# Nanobody substitutions against a Deltaproteobacteria ATPase

Target, an ATPase from a Deltaproteobacteria bacterium: MRQDRNIKEKGHDPYDEGRKYSEGTYCPDCGAVYQQGRWVWPEKAVKDGEPLFCPACRRIRDDFPAGEVLFTGTYLENHGKEVLNLIQNIIDGAKERTPLKKVIELKQNRGEILVRLTDDHLARQIGDAVYRAYSGDLELKYSDEEKFVRLYWHRDE

Starting nanobody, numbered sequentially along its chain: QVQLVESGGSLVQPGGSLRLSCAASGRGVFNYDMGWFRQAPGKEREFVAAINWSGSKTNYADSAKGRFTLSRDNTKNTVYLQMNSLKPDDTAVYYCAAIRGGNYRADVAYVAYWGQGTQVTVSS

Backbone model:
């Protein structure tokens, strides 16, 4: 069963300052470049523009996620590898498409996987994909005070 | 800051095998592609192999194809280079690299962090 709780209007995103970056601004941590209104992966390394950390790398430096997904249950004791592989494939595709979708932490223990992310949509995508592939119970909680989503997935057996 | 610690370098005979490991730690470690470069005495540092974050895509230098296999384990933040059929020309210091850009790029210009290096020597 899937339940969405506390889904409301977006809260304030402290890393979306509403400002525009100059063309060619580059992130010293990840190498992303701001071009035509977006942070992108450049074809060549850029060192000529203004250095400024991108929003995702700022979140990483502050240890301040925009989304978290916690997977629990005995199902993971025997199927944790396949669930983890699905999670990693989704993250890999997202990271390739945009520099702003990054991982803050990925942790696996017996019966548990925790993923902390710089992007709330990626967290929702991961939770939805695992639910679609492996069923279980999925709950989503959104914080009104911050742009932050937390998903809980649980399955025994 | 990301820290990279290599291990596994050794003296081996031609035709032998070695497995190099690179343990990564620090802020942002989950977001780099990883790779290996090497530097023989009197030569420039050259690309050997790179692997994207998930481990689903790899890129090998021509000199490594068919002999070397790169893999990674994100739950341990460790990258492994299995080197088989080693030749004297493979003698070098091997450096682990954390690579910017979201693609497993093979250019030193994209390397954000280097390890300290581990010596591999292939001689009879």
């Amino acid at each position: 069963m899937r339940q969405d709780r506390n889904i409301k209007e977006k809260g304030h995103d402290p890393y979306d300052e509403g400002r525009k970056y100059s063309e060619g601004t580059y992130c010293p941590d990840c190498g992303a470049v701001y071009q035509q209104g977006r942070w992108v992966w450049p074809e060549k390394a850029v060192k000529d523009g203004e250095p400024l950390f991108c929003p995702a790398c700022r979140r990483i430096r502050d240890d301040f996620p925009a989304g978290e997904v916690l997977f629990t249950g005995t199902y993971l004791e025997n199927h944790g590898k396949e669930v983890l592989n699905l999670i990693q494939n989704i993250i890999d595709g997202a990271k390739e498409r945009t520099p702003l979708k990054k991982v803050i932490e990925l942790k696996q223990n017996r019966g548990e996987i925790l993923v902390r992310l710089t992007d709330d949509h990626l967290a929702r995508q991961i939770g939805d994909a695992v639910y679609r592939a492996y069923s279980g119970d999925l709950e989503l909680k959104y914080s009104d005070e911050e742009k932050f989503v937390r998903l809980y997935w649980h399955r025994d057996e | 800051q990301v820290q990279l610690v290599e291990s596994g370098g050794s003296l081996v005979q031609p035709g032998g095998s070695l497995r190099l490991s690179c343990a990564a730690s620090g802020r942002g470690v989950f977001n780099y592609d990883m790779g290996w470069f090497r530097q023989a005495p009197g030569k420039e540092r050259e690309f050997v192999a790179a692997i994207n974050w998930s481990g689903s895509k790899t890129n090998y230098a021509d000199s490594a194809k068919g002999r070397f296999t790169l893999s990674r384990d994100n739950t341990k933040n460790t990258v492994y280079l299995q080197m088989n059929s080693l030749k004297p020309d493979d003698t070098a210091v091997y450096y682990c690299a954390a690579i910017r850009g979201g693609n497993y790029r093979a250019d030193v210009a994209y390397v954000a962090y280097w390890g300290q290096g581990t010596q591999v020597t292939v001689s009879s």

All structures and binding effects here are computed predictions, not measurements.

## S54->W and K57->R

Q: Do S54->W and K57->R, in the binder's CDR2, give the target a stronger predicted partner than the incumbent, here the starting nanobody?

A: No, a weaker one. S54 hydrogen-bonds to the target's helical D92, and K57 forms a salt bridge with target E96. The candidate cannot be placed reliably. Tryptophan may crowd the helix, but the two effects are inseparable.

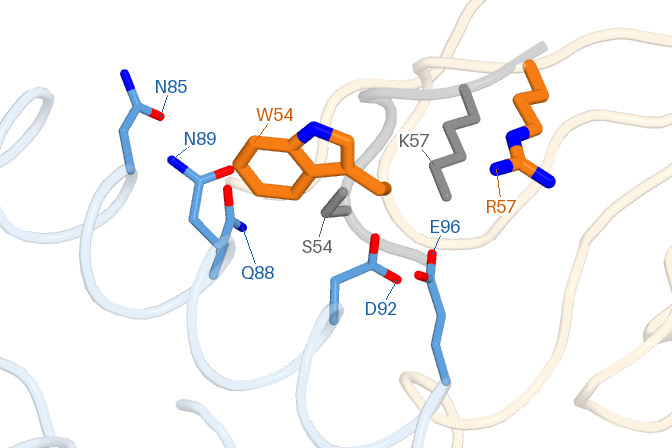
S54->W and K57->R by target Q88, D92 and E96, with old side chains gray, new ones orange and target residues blue. Here and below, any dashes link polar atoms that lie close in one sampled model; the description keeps to bonds found in a majority of the models.

## D33->N and R100->N

Q: Is the candidate with D33->N in CDR1 and R100->N in CDR3 predicted to be better, worse or tied?

A: Better, and it becomes the incumbent. R100 hydrogen-bonds to the target's P28 backbone; N100 bonds to that of D29 and C30 instead, perhaps because a short amide suits this loop. N33 grazes target K95, where D33 has no lasting contact. Neither substitution earns sole credit.

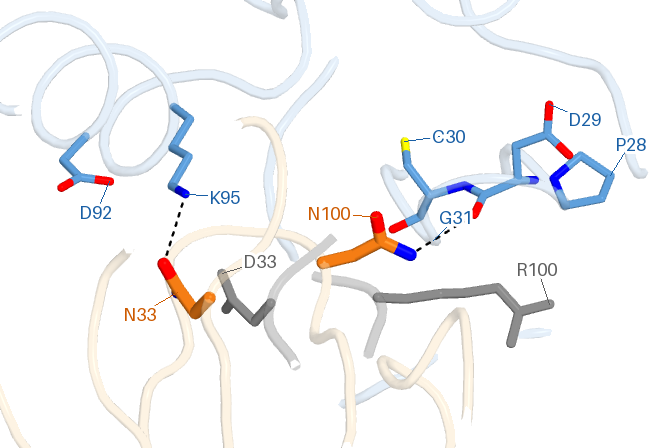
R100->N and D33->N by target D29, C30 and K95.

## F30->V and D107->L

Q: Do F30->V in CDR1 and D107->L in CDR3 help or hurt predicted binding?

A: They hurt. F30 rests against target V103 and L106, with a backbone bond to K95; V30 keeps only V103. L107 loses aspartate's faint contact with target A45. Reduced hydrophobic coverage is a plausible cause.

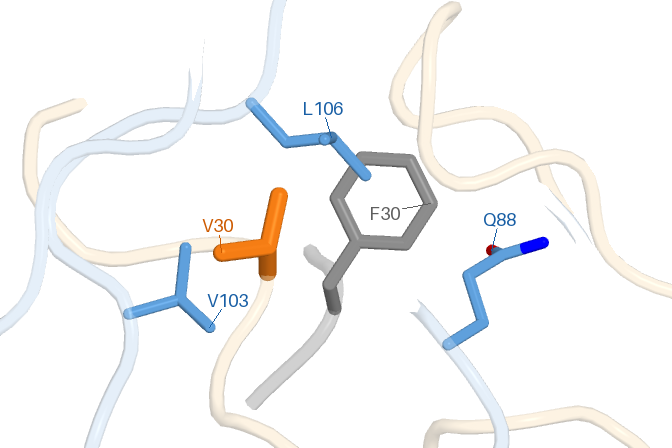
F30->V by target V103 and L106.

## N31->K and S54->Y

Q: Is the predicted effect of N31->K in CDR1 and S54->Y in CDR2 on affinity positive, negative or null?

A: Strongly negative. N31 hydrogen-bonds to the target's V103 backbone beside K102, while S54 bonds to target N89 and D92. No dependable binding arrangement emerges. Lysine could repel K102, and tyrosine could crowd the helix.

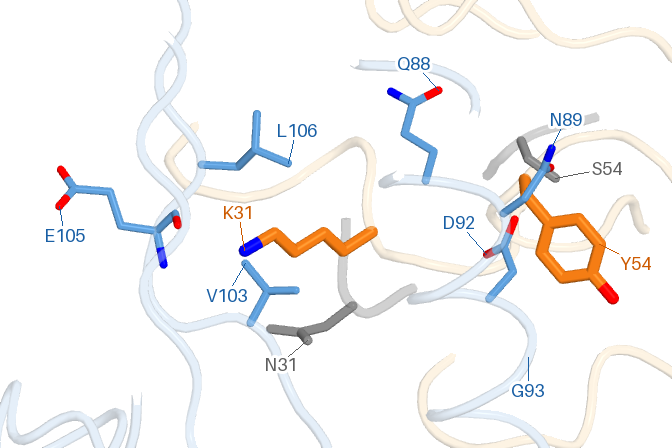
S54->Y and N31->K, laid onto the earlier pose, by target D92 and V103.

## Y110->F

Q: Predicted gain, loss or no change from Y110->F in CDR3?

A: Gain, and the substitution is kept. Y110 hydrogen-bonds to the target's P42 backbone and touches P42 and A45. Without the hydroxyl, F110 lies along target E43, K44 and A45, suggesting that ring contact matters more here than that bond. Binder T75 also reaches target K81.

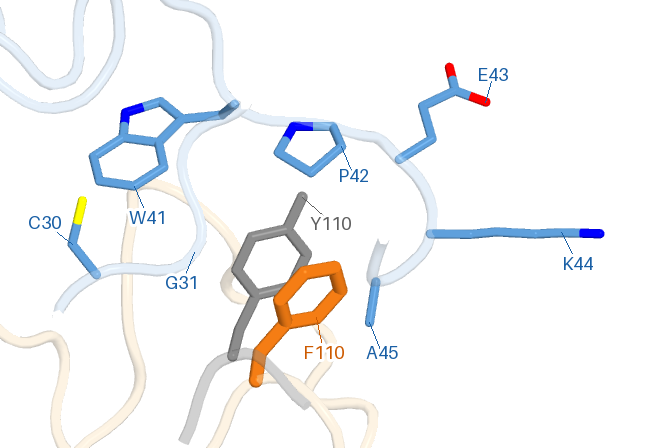
Y110->F by the target's P42 to A45 loop.

## N33->Y, S54->T and G101->A

Q: How do N33->Y, S54->T and G101->A, one in each CDR, change predicted affinity?

A: They probably lower it. Y33 trades a hydrogen bond with target K95 for one with E96. T54 still bonds to target D92, but not N89. A101 meets target K95, whereas glycine skims W41. Binder Y32 and W53 lose backbone bonds to the helix, which may outweigh the new contacts.

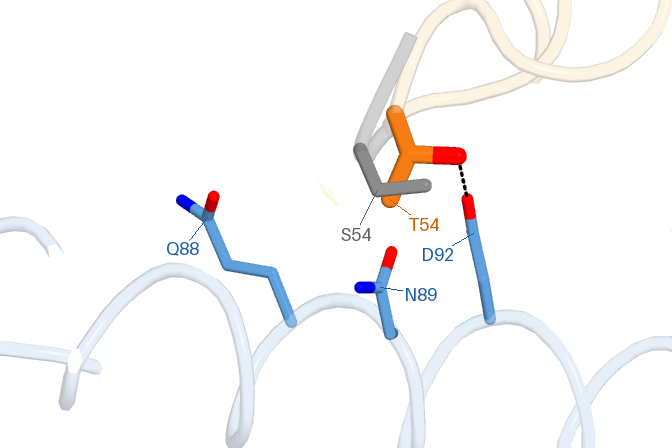
S54->T by target Q88, N89 and D92.

## G101->M

Q: Does G101->M in CDR3 make a stronger predicted partner than the incumbent?

A: No, a weaker one. Methionine presses against target W41 and K95, but binder Y32 and N33 lose their bonds to K95, and binder R27 loses its salt bridge with target D63. Filling the space glycine leaves may displace CDR1.

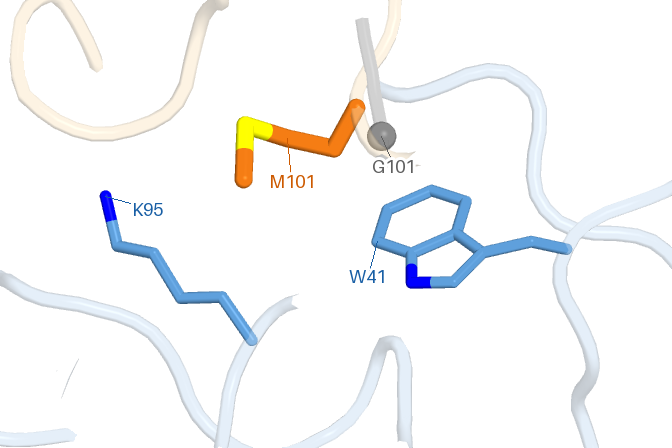
G101->M by target W41 and K95.

## R27->K, S56->V and Y104->T

Q: Better, worse or tied: what is predicted for R27->K, S56->V and Y104->T, one per CDR?

A: Worse. K27 only brushes target D63, losing arginine's salt bridge, and T104 gives up tyrosine's contact with target E96. Position 56 skims target N89 either way. The shorter reach at 27 or 104 could be responsible.

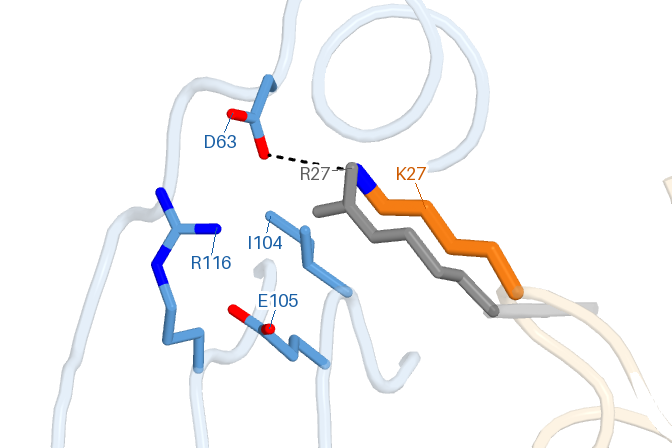
R27->K by target D63 and R116.

## V29->I and N33->D

Q: Are V29->I and N33->D, both in CDR1, expected to help or hurt?

A: Hurt. D33 turns the hydrogen bond with target K95 into a salt bridge, while binder position 29 stays out of steady contact. Binder Y32 and W53 lose backbone bonds to target K95 and D92, possibly offsetting the charge pairing.

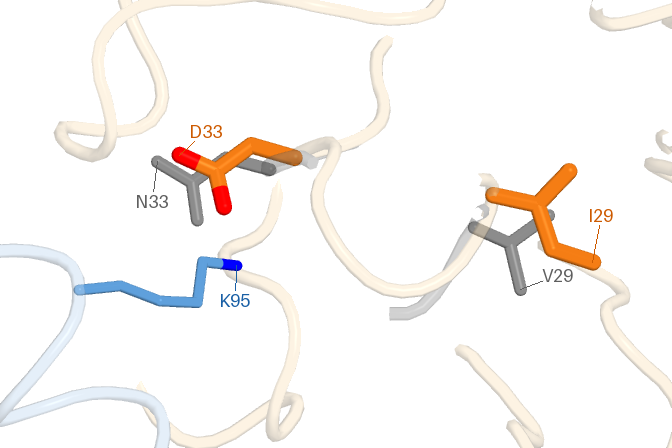
N33->D and V29->I, with target K95.

## F30->S and S54->Y

Q: Do F30->S in CDR1 and S54->Y in CDR2 have a positive, negative or null effect on modelled affinity?

A: Negative. S30 abandons target L106 and just grazes K95. Y54 loses serine's side-chain bonds to target N89 and D92, reaching I91 and L106 instead. The binder shifts and its R27 parts from target D63, so the new ring apparently does not replace the old one.

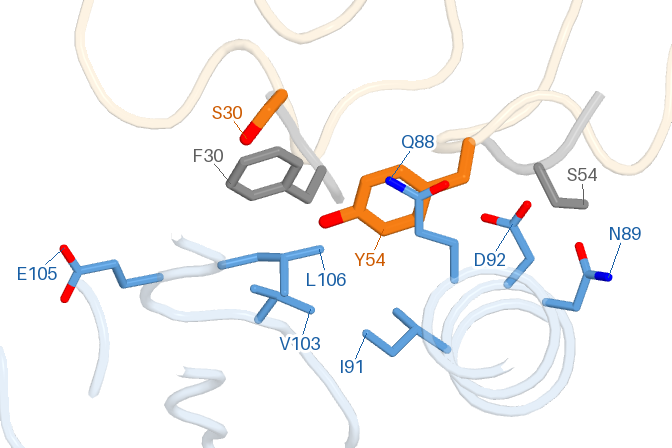
S54->Y and F30->S by target I91, D92 and L106.

## N103->V

Q: Does the prediction show a gain, a loss or no change from N103->V in CDR3?

A: A loss. Neither side chain consistently touches the target. Binder N100 and R105 gain contact with target W41, while binder N33 loses its bond to target K95. Any effect is presumably indirect, through loop shape.

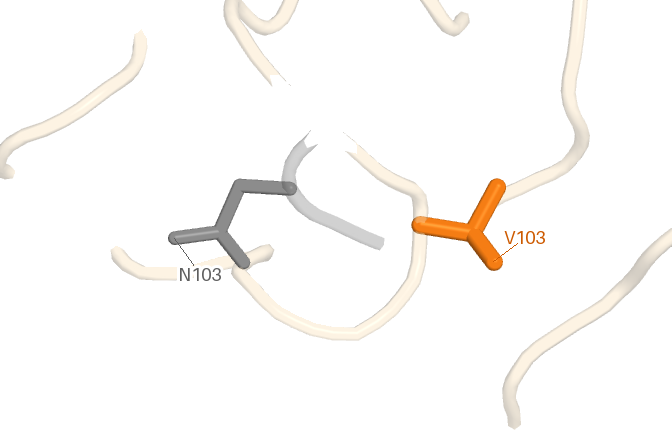
N103->V, with the old binder laid onto the new pose and no target residue close enough to draw.

## N31->S, S54->L and F110->V

Q: How do N31->S, S54->L and F110->V, across the three CDRs, alter computed affinity?

A: They probably lower it sharply, and the candidate has no trustworthy placement. The substitutions remove the amide at target V103, the hydroxyl at D92 and the ring along E43 to A45. Disturbing these separate anchors together may be too much.

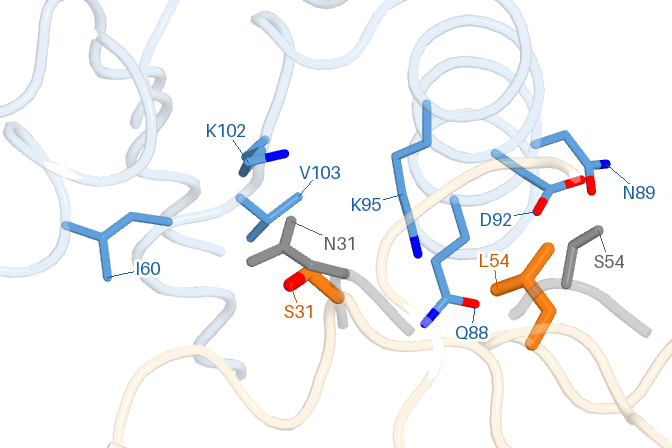
S54->L and N31->S by target D92, K102 and V103.

## G101->D, G102->R and Y104->R

Q: Do G101->D, G102->R and Y104->R in CDR3 offer the target a stronger predicted partner?

A: No, a much weaker one. D101 loses glycine's light touch on target W41. R102 leans on target W41 and E96, which glycine only skims, and R104 replaces ring contact with a salt bridge to E96. Yet CDR1 loses bonds to target D63 and K95, perhaps displaced by the bulkier loop.

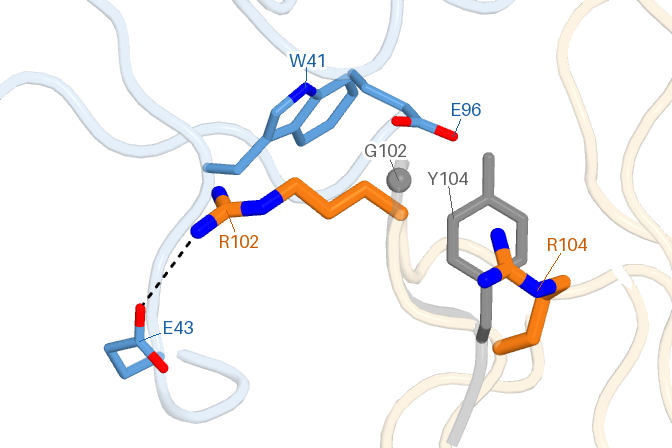
G102->R and Y104->R by target W41 and E96.

## V29->I

Q: Is the candidate with only V29->I in CDR1 predicted to be better, worse or tied?

A: Worse. Neither side chain engages the target steadily, but binder R27 loses target D63, and binder Y32 and N33 lose K95. The extra carbon may reshape CDR1 in this sequence context.

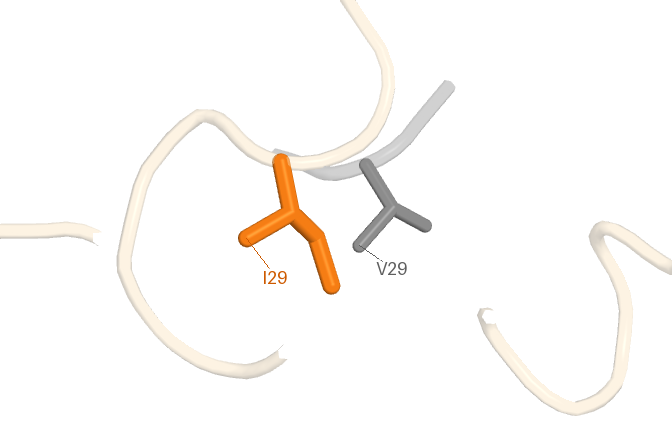
V29->I, with no target residue close enough to draw.

## N33->E

Q: Does N33->E in CDR1 help or hurt modelled binding?

A: It hurts. Glutamate forms no lasting target contact, forfeiting asparagine's bond to target K95, and binder Y32 and W53 lose backbone bonds to the helix. Since aspartate can pair with K95, the extra length may be the problem.

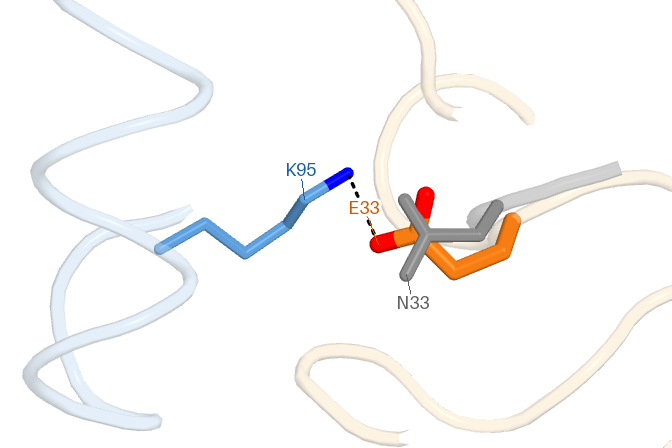
N33->E by target K95.

## V29->I, N33->D and N103->V

Q: Is the joint effect of V29->I and N33->D in CDR1 and N103->V in CDR3 on predicted affinity positive, negative or null?

A: Positive, and all three are kept. D33 replaces the hydrogen bond to target K95 with a salt bridge, despite lying near the like-charged D92. I29 and V103 remain without steady target contacts, but binder N100 and R105 gain contact with target W41, and Y32 keeps its K95 bond. The first two substitutions lose as a pair and the third loses alone; the contacts do not fully explain the reversal.

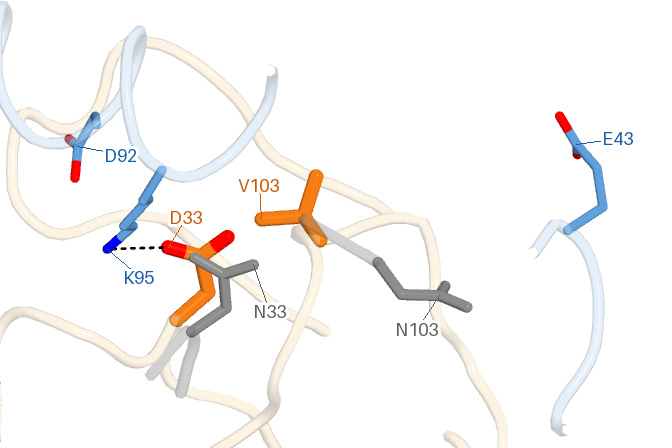
N33->D and N103->V, with target E43, D92 and K95.

## What the target favors

The best design overall carries V29->I, R100->N, N103->V and Y110->F, with position 33 back at aspartate. It is predicted to bind far better than the start, through a confidently modelled interface.

Final nanobody: QVQLVESGGSLVQPGGSLRLSCAASGRGIFNYDMGWFRQAPGKEREFVAAINWSGSKTNYADSAKGRFTLSRDNTKNTVYLQMNSLKPDDTAVYYCAAINGGVYRADVAFVAYWGQGTQVTVSS

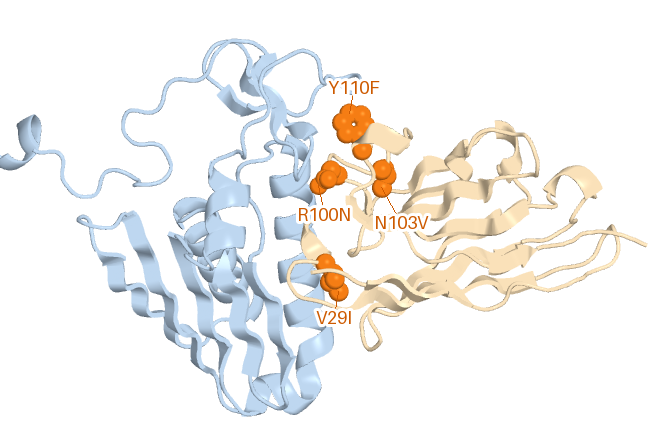
The whole final complex, with the target pale blue, the binder pale orange and side chains that differ from the start as orange spheres.

At the target's helix, the predictions favor a small hydroxyl at binder 54 for D92, a short aspartate or asparagine at 33 for K95, and lysine at 57 for E96. Nearby, they favor F30 against target L106, N31 at the target's V103 backbone and R27 paired with target D63. Several of these preferences rest only on combined substitutions.

At the target's loops, they favor a short amide at binder 100 for the C30 backbone and phenylalanine at 110 along P42 to A45. Binder I29 and V103 are favored only together, alongside D33.

The predictions argue against bulk at binder 54 or 101, small residues at 30, glutamate at 33, and new contacts that come at the cost of CDR1's bonds to target K95 and D63.